Mutating a nanobody against human SLAM family member 6

The target is the Ig-like V-type domain of human SLAM family member 6, a receptor on immune cells.

Target sequence: GESVTLPLEFPAGEKVNFITWLFNETSLAFIVPHETKSPEIHVTNPKQGKRLNFTQSYSLQLSNLKMEDTGSYRAQISTKTSAKLS

The binder is a 121-residue nanobody (VHH) with this starting sequence: EVQLVESGGGLVQPGGSLTLSCAASGFTFSDRTMAWYRQAPGKKRELVAGIRSDGITGYMDSVKGRFTISRDNAKNSVYLQMNSLRAEDTAVYYCARGSRGYRAAELAEHWGQGTLVTVSS

Computed backbone of the complex, before any changes:
Amino acid sequence: GESVTLPLEFPAGEKVNFITWLFNETSLAFIVPHETKSPEIHVTNPKQGKRLNFTQSYSLQLSNLKMEDTGSYRAQISTKTSAKLS
Amino acid sequence: EVQLVESGGGLVQPGGSLTLSCAASGFTFSDRTMAWYRQAPGKKRELVAGIRSDGITGYMDSVKGRFTISRDNAKNSVYLQMNSLRAEDTAVYYCARGSRGYRAAELAEHWGQGTLVTVSS
Repeated sequence: GESVTLPLEFPAGEKVNFITWLFNETSLAFIVPHETKSPEIHVTNPKQGKRLNFTQSYSLQLSNLKMEDTGSYRAQISTKTSAKLS
Repeated sequence: EVQLVESGGGLVQPGGSLTLSCAASGFTFSDRTMAWYRQAPGKKRELVAGIRSDGITGYMDSVKGRFTISRDNAKNSVYLQMNSLRAEDTAVYYCARGSRGYRAAELAEHWGQGTLVTVSS
């Protein structure tokens, strides 16, 4: 199956508290970064979650693409200043 | 071995308030991020709020300003204070613990049984 990586860019100089990936405006994964250890990840749908991986920059990797994966993907980054990815 | 037991659900009127509790066991609670999710009838489960081990909280826009997540590490418990409740908040609410790692295959499914919140007049 094919894979896609959806990139994530952080605001410069901001500490990230949370990252929420959304699919069609519904939560897909909730990520708590850690500076020195592996992050904590909460996947909303465990079956889809088996195909989700994240880079060290928390870009979303979705493997074994299926037609139902077509849709709008967004990341919400919680810092002192919010940023969006399109 | 990991157990998460939700309580505090019930019937409330619109505009009312309710506090949910989640008792955790089987892991070191004080160093883990905890979250509340909900699933309304006929809908997919959705994230509501999360709380880091250091106490920093995050909320989905649909509940921001109305719900407050908190934790008490001495009691191994996480709470969700729900204010200004609306009919669309009706759902089964679940407590969850996240997993450490970057790979989906390493993610653990640690959910409670859920507690039902019904908001209706």

Numbering runs sequentially along each chain and follows no antibody scheme. The site on the target consists mostly of strands, including F18, F30, V32, E40 to V43 and L52 to T55, with loop residues such as K37 to P39 and the helical P46, G49 and K50. At the start, the binder's CDR3 makes backbone hydrogen bonds with target P39, I41, H42, L52 and F54, while CDR1 meets target V32 and E40, and CDR2 covers target N17 and F18.

All structures and outcomes are computed rather than measured, with each effect drawn from a comparison of predicted interfaces.

1. With the starting design as the baseline, R100->P keeps predicted affinity about level. In CDR3, arginine hydrogen-bonds to the backbone of target S38 and rests against E40, whereas proline only grazes target P39 and E40. Binder G101 and Y102 lose backbone hydrogen bonds, but new bonds elsewhere, including binder Y37 to target H42, may compensate. The mutation is not kept.

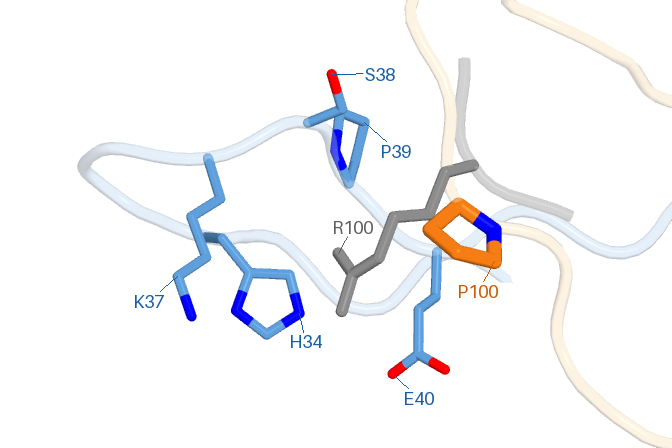
R100->P beside target H34, K37, S38, P39 and E40, with the old side chain gray, the new one orange and target residues blue. Here and below, any dashes link polar atoms that lie close in one sampled model; only those that persist from model to model count as bonds in the text.

2. In the R100->H/A104->T mutant, predicted recognition of the target is intact. Histidine preserves the bond to the target S38 backbone. Threonine, further along CDR3, retains alanine's contacts with target G49 and L52 and also reaches V43. The extra contacts bring no clear advantage, so the starting design stays.

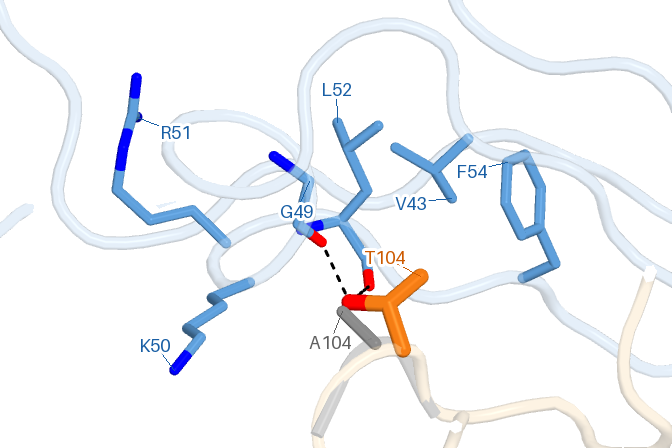
A104->T with target V43, G49, K50, R51, L52 and F54.

3. The binder with M34->Y/G101->V is predicted to match the best design so far. In CDR1, methionine has no steady target contact and tyrosine merely brushes target H42. Valine keeps glycine's backbone bond to target P39, an interaction that needs no particular side chain. Neither mutation is retained.

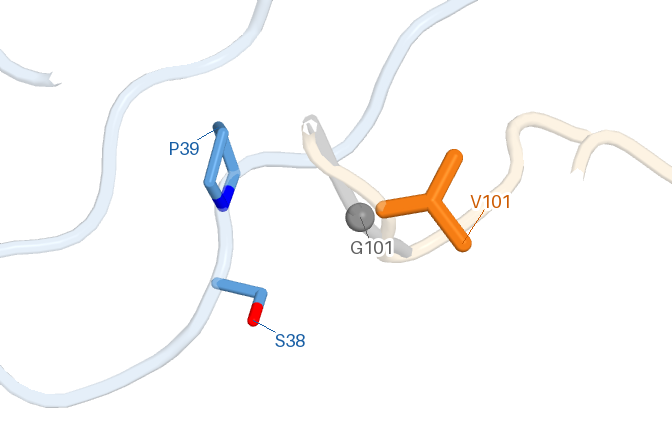
G101->V with target S38 and P39.

4. R32->G/A35->Y hurts predicted binding and is dropped. Beforehand, these CDR1 positions supply a salt bridge from R32 to target E40 and a faint contact from A35 to target H42. The mutant cannot be placed reliably on the target, so its contacts are unknown. Lost charge, added flexibility or crowding by tyrosine could each contribute.

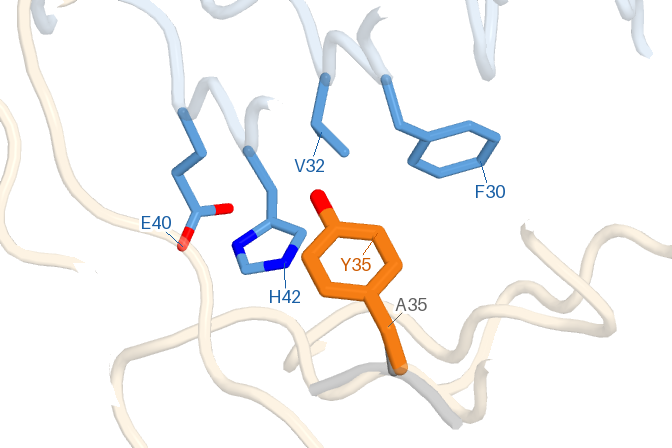
A35->Y with target F30, V32, E40 and H42.

5. The short version for A104->Q: likely no change in modelled binding. Glutamine gives up alanine's packing against target G49, keeps the backbone bond to L52 and adds one from its own backbone to N53. Since threonine is also tolerated, this position seems to work mainly through its main chain. Alanine stays.

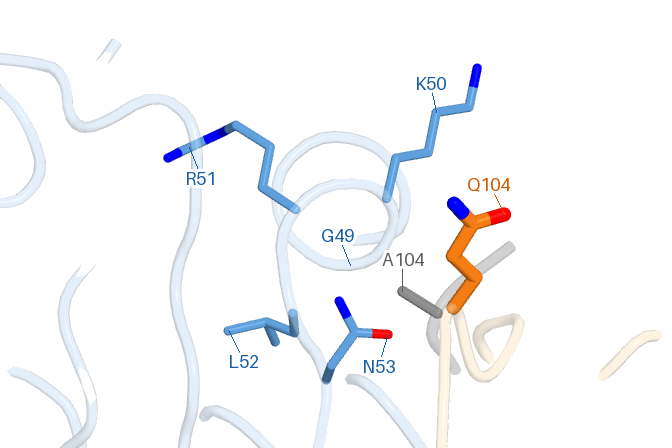
A104->Q with target G49, K50, R51, L52 and N53.

6. If the binder acquires I56->N/G98->Y, the complex is expected to be less stable. Originally, I56 in CDR2 lies against target N17 and F18, and the G98 backbone in CDR3 bonds to target H42. No dependable pose emerges for the mutant. Asparagine may weaken hydrophobic packing, or tyrosine may be too bulky; both are set aside.

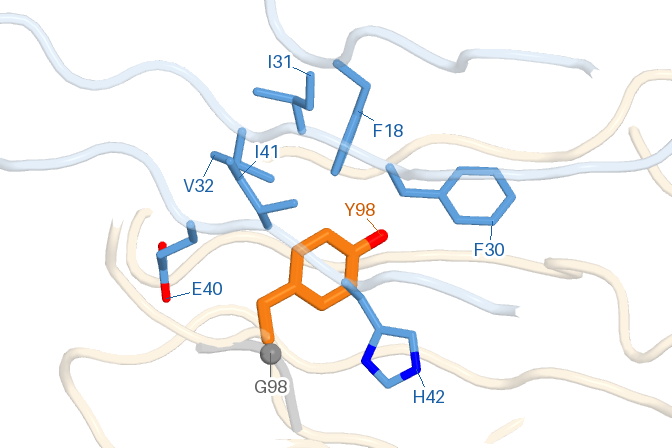
G98->Y with target F18, F30, I31, V32, E40, I41 and H42.

7. Relative to the best design so far, R100->Y leaves predicted affinity at baseline. Tyrosine lies against target S38 and E40 but lacks arginine's hydrogen bond to the S38 backbone, suggesting that this bond is dispensable. The mutation is not carried forward.

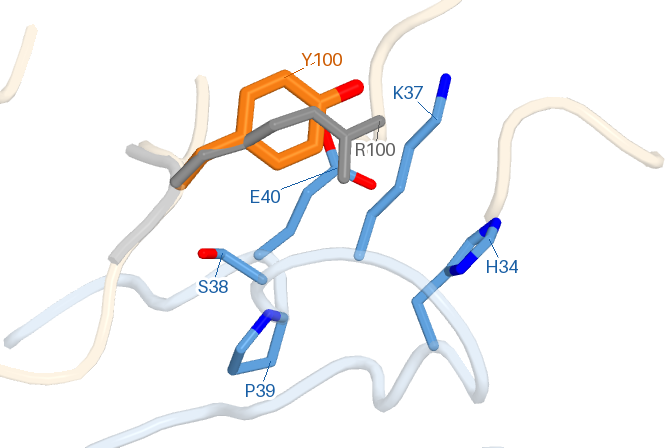
R100->Y with target H34, K37, S38, P39 and E40.

8. In the R32->H mutant, modelled recognition is essentially unchanged. The salt bridge to target E40 gives way to a glancing contact. Either the bridge contributes little, or new packing, such as binder R100 against target H34 and K37, offsets it. The starting design remains in place.

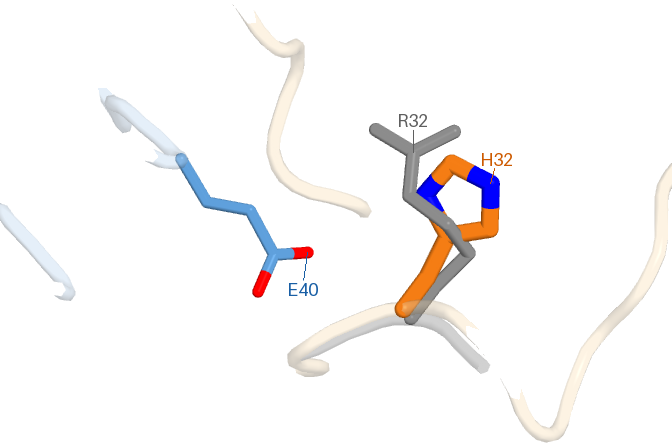
R32->H with target E40.

9. The binder with G98->L/L107->Y is predicted to outbind the best design so far. Where glycine offered a backbone bond to target H42, leucine packs against F30, E40, I41 and H42. Also in CDR3, tyrosine extends the old contact with target I41 to V43, L52 and F54. Fuller coverage of these largely nonpolar surfaces plausibly explains the gain, though neither mutation is tested alone. Both are carried forward.

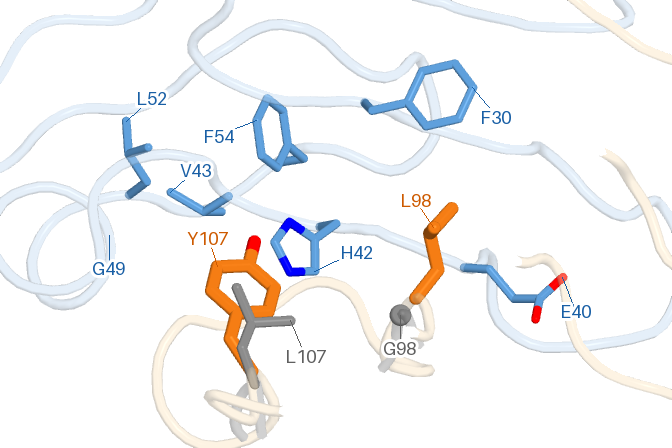
G98->L/L107->Y with target F30, E40, H42, V43, G49, L52 and F54.

10. R97->G/Y107->L neither helps nor hurts predicted binding. Binder position 97 only skims target H42 with either residue. Leucine at 107 loses tyrosine's hydrophobic contacts and just reaches target H42. This hints that binder L98 can sustain the previous gain, although the change at 97 clouds the comparison. R97 and Y107 stay.

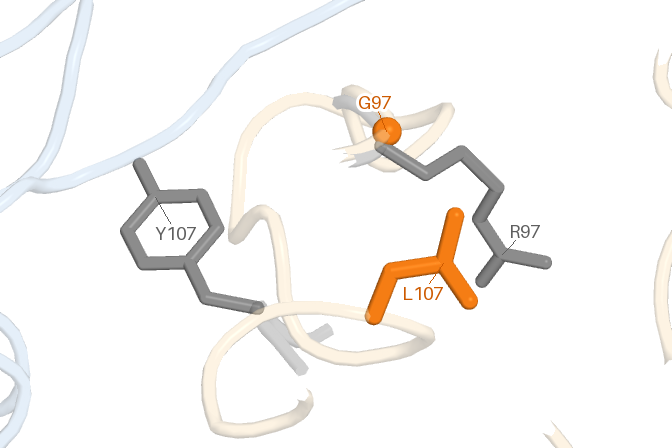
Y107->L and R97->G, with the old binder laid onto the new pose and no target residue close enough to draw.

11. In brief, R52->I likely worsens modelled binding. This CDR2 arginine bonds to the backbone of target N17 and packs against F18 and V32, while isoleucine retains only V32. Arginine's reach and hydrogen bonding apparently outweigh any repulsion from nearby target K15, and it is retained.

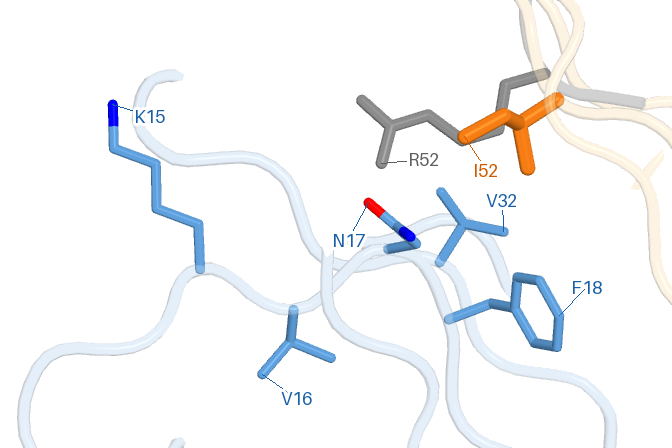
R52->I with target K15, V16, N17, F18 and V32.

12. With E109->Y, the complex is expected to be more stable. The CDR3 glutamate contacts target P46 alone, whereas tyrosine covers both V43 and P46, a nonpolar patch that probably suits a ring better than a carboxylate. Nearby, binder Y107 trades packing against target F54 for a hydrogen bond to the L52 backbone. Y109 joins the best design so far.

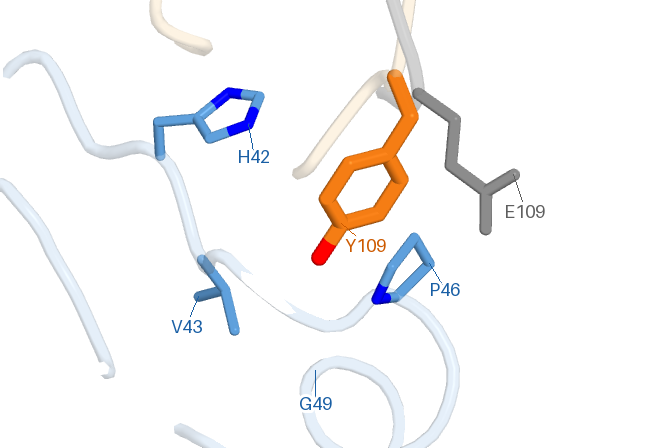
E109->Y with target H42, V43, P46 and G49.

13. Against this new baseline, R100->G holds predicted affinity steady. Arginine's contacts with target S38 and E40 disappear, but so does its proximity to the like-charged K37. Glycine makes a backbone bond to target I41 as binder S99 loses its own. These exchanges may cancel out, and the mutation is not adopted.

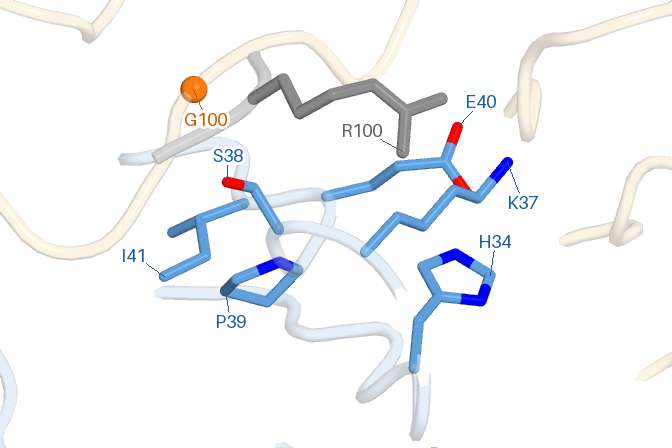
R100->G with target H34, K37, S38, P39, E40 and I41.

14. In the A105->E/A108->H mutant, predicted recognition is slightly better. Neither CDR3 alanine has a steady target contact; glutamate only grazes target N53, and histidine finds no lasting partner. Binder R103 moves its hydrogen bond from target Q61 to N53, but the contacts do not clearly explain the small gain. Both mutations are kept.

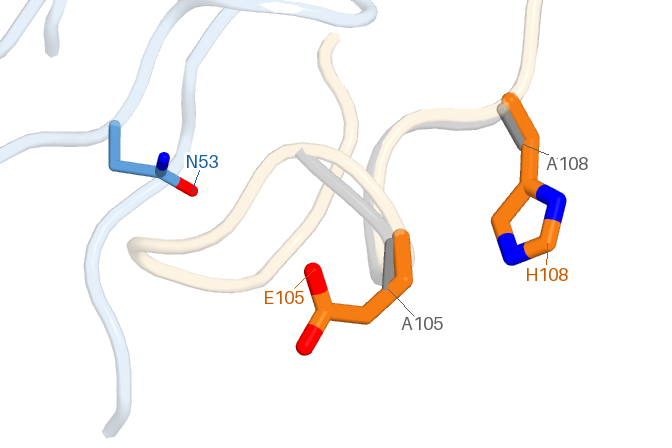
A105->E/A108->H with target N53.

15. The binder with S99->P/R103->Y is predicted to fall far short of the best design so far. Within CDR3, proline keeps serine's backbone bond to target I41 and adds packing against H42. Tyrosine stays against target N53 but loses arginine's hydrogen bond. Binder Y37, I56 and L98 each lose some packing, suggesting a wider shift that cannot be assigned to either mutation. The pair is rejected.

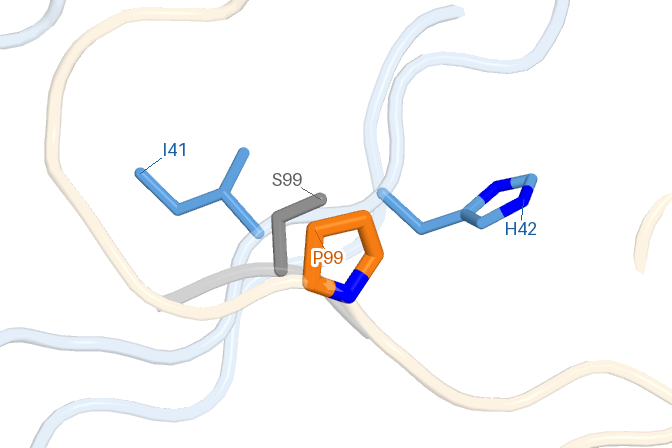
S99->P with target I41 and H42.

16. Y109->R badly hurts predicted binding. Tyrosine lies against target H42, V43 and P46, whereas arginine makes no steady contact. Binder Y102 also loses its backbone bond to target F54 and its packing against T55 and Q56. This patch appears to prefer an aromatic ring to either charged residue tried, so Y109 stays.

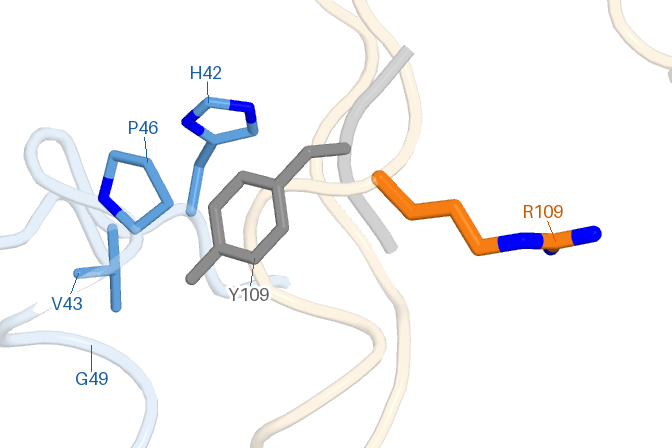
Y109->R with target H42, V43, P46 and G49.

17. The short version for R100->S/G101->S: likely much worse modelled binding. S100 loses arginine's salt bridge to target E40 and hydrogen bond to S38, while S101 keeps the backbone bond to target P39. The bonds from binder R32 to target E40 and binder Y102 to target F54 also go. Other substitutions at both positions are tolerated in earlier backgrounds, sometimes with similar losses, so the contacts do not explain the size of the drop. Neither serine is kept.

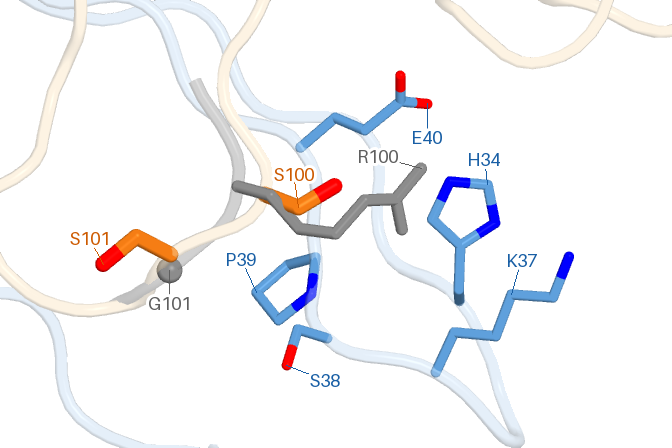
R100->S/G101->S with target H34, K37, S38, P39 and E40.

18. If the binder acquires S99->G/R103->G, the complex is expected to be far less stable. G99 retains the backbone bond to target I41, but G103 loses arginine's hydrogen bond and packing at target N53. Binder Y102 and A104 also lose backbone bonds to the target. The glycines may loosen CDR3, or a lost side chain may matter, as it could in mutant 15. Both mutations are discarded.

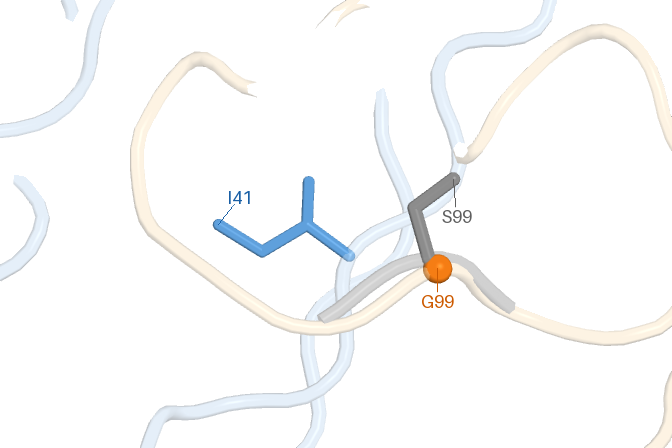
S99->G with target I41.

The best design overall is mutant 14, carrying G98->L/A105->E/L107->Y/A108->H/E109->Y. It is predicted to bind far better than the starting design, with moderate confidence in its modelled interface.

Final sequence: EVQLVESGGGLVQPGGSLTLSCAASGFTFSDRTMAWYRQAPGKKRELVAGIRSDGITGYMDSVKGRFTISRDNAKNSVYLQMNSLRAEDTAVYYCARLSRGYRAEEYHYHWGQGTLVTVSS

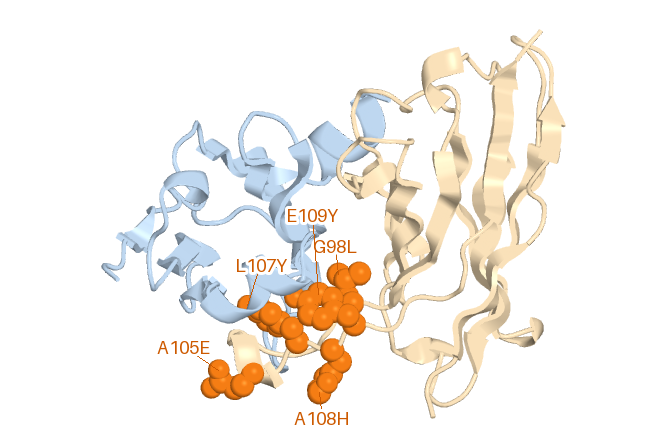
The whole final complex, with the target pale blue, the binder pale orange and side chains that differ from the start as orange spheres.

For this target, the predictions favor a CDR3 that pairs its backbone with target P39, I41 and F54 and covers the neighboring nonpolar surface. That means leucine at binder 98 against target F30, I41 and H42, and tyrosine at binder 109 over target V43 and P46. Tyrosine at binder 107 fits against target I41 and V43, though it appears less essential. In CDR2, the predictions favor arginine at 52, reaching target N17 and F18. Binder E105 and H108 together add a slight predicted benefit, while positions 100 and 104 accept several side chains without improving.

The predictions argue against a charged residue at binder 109 and isoleucine at 52. They also favor preserving binder S99 and R103, whose roles are tested only together, and avoiding the pairs R100->S/G101->S, R32->G/A35->Y and I56->N/G98->Y.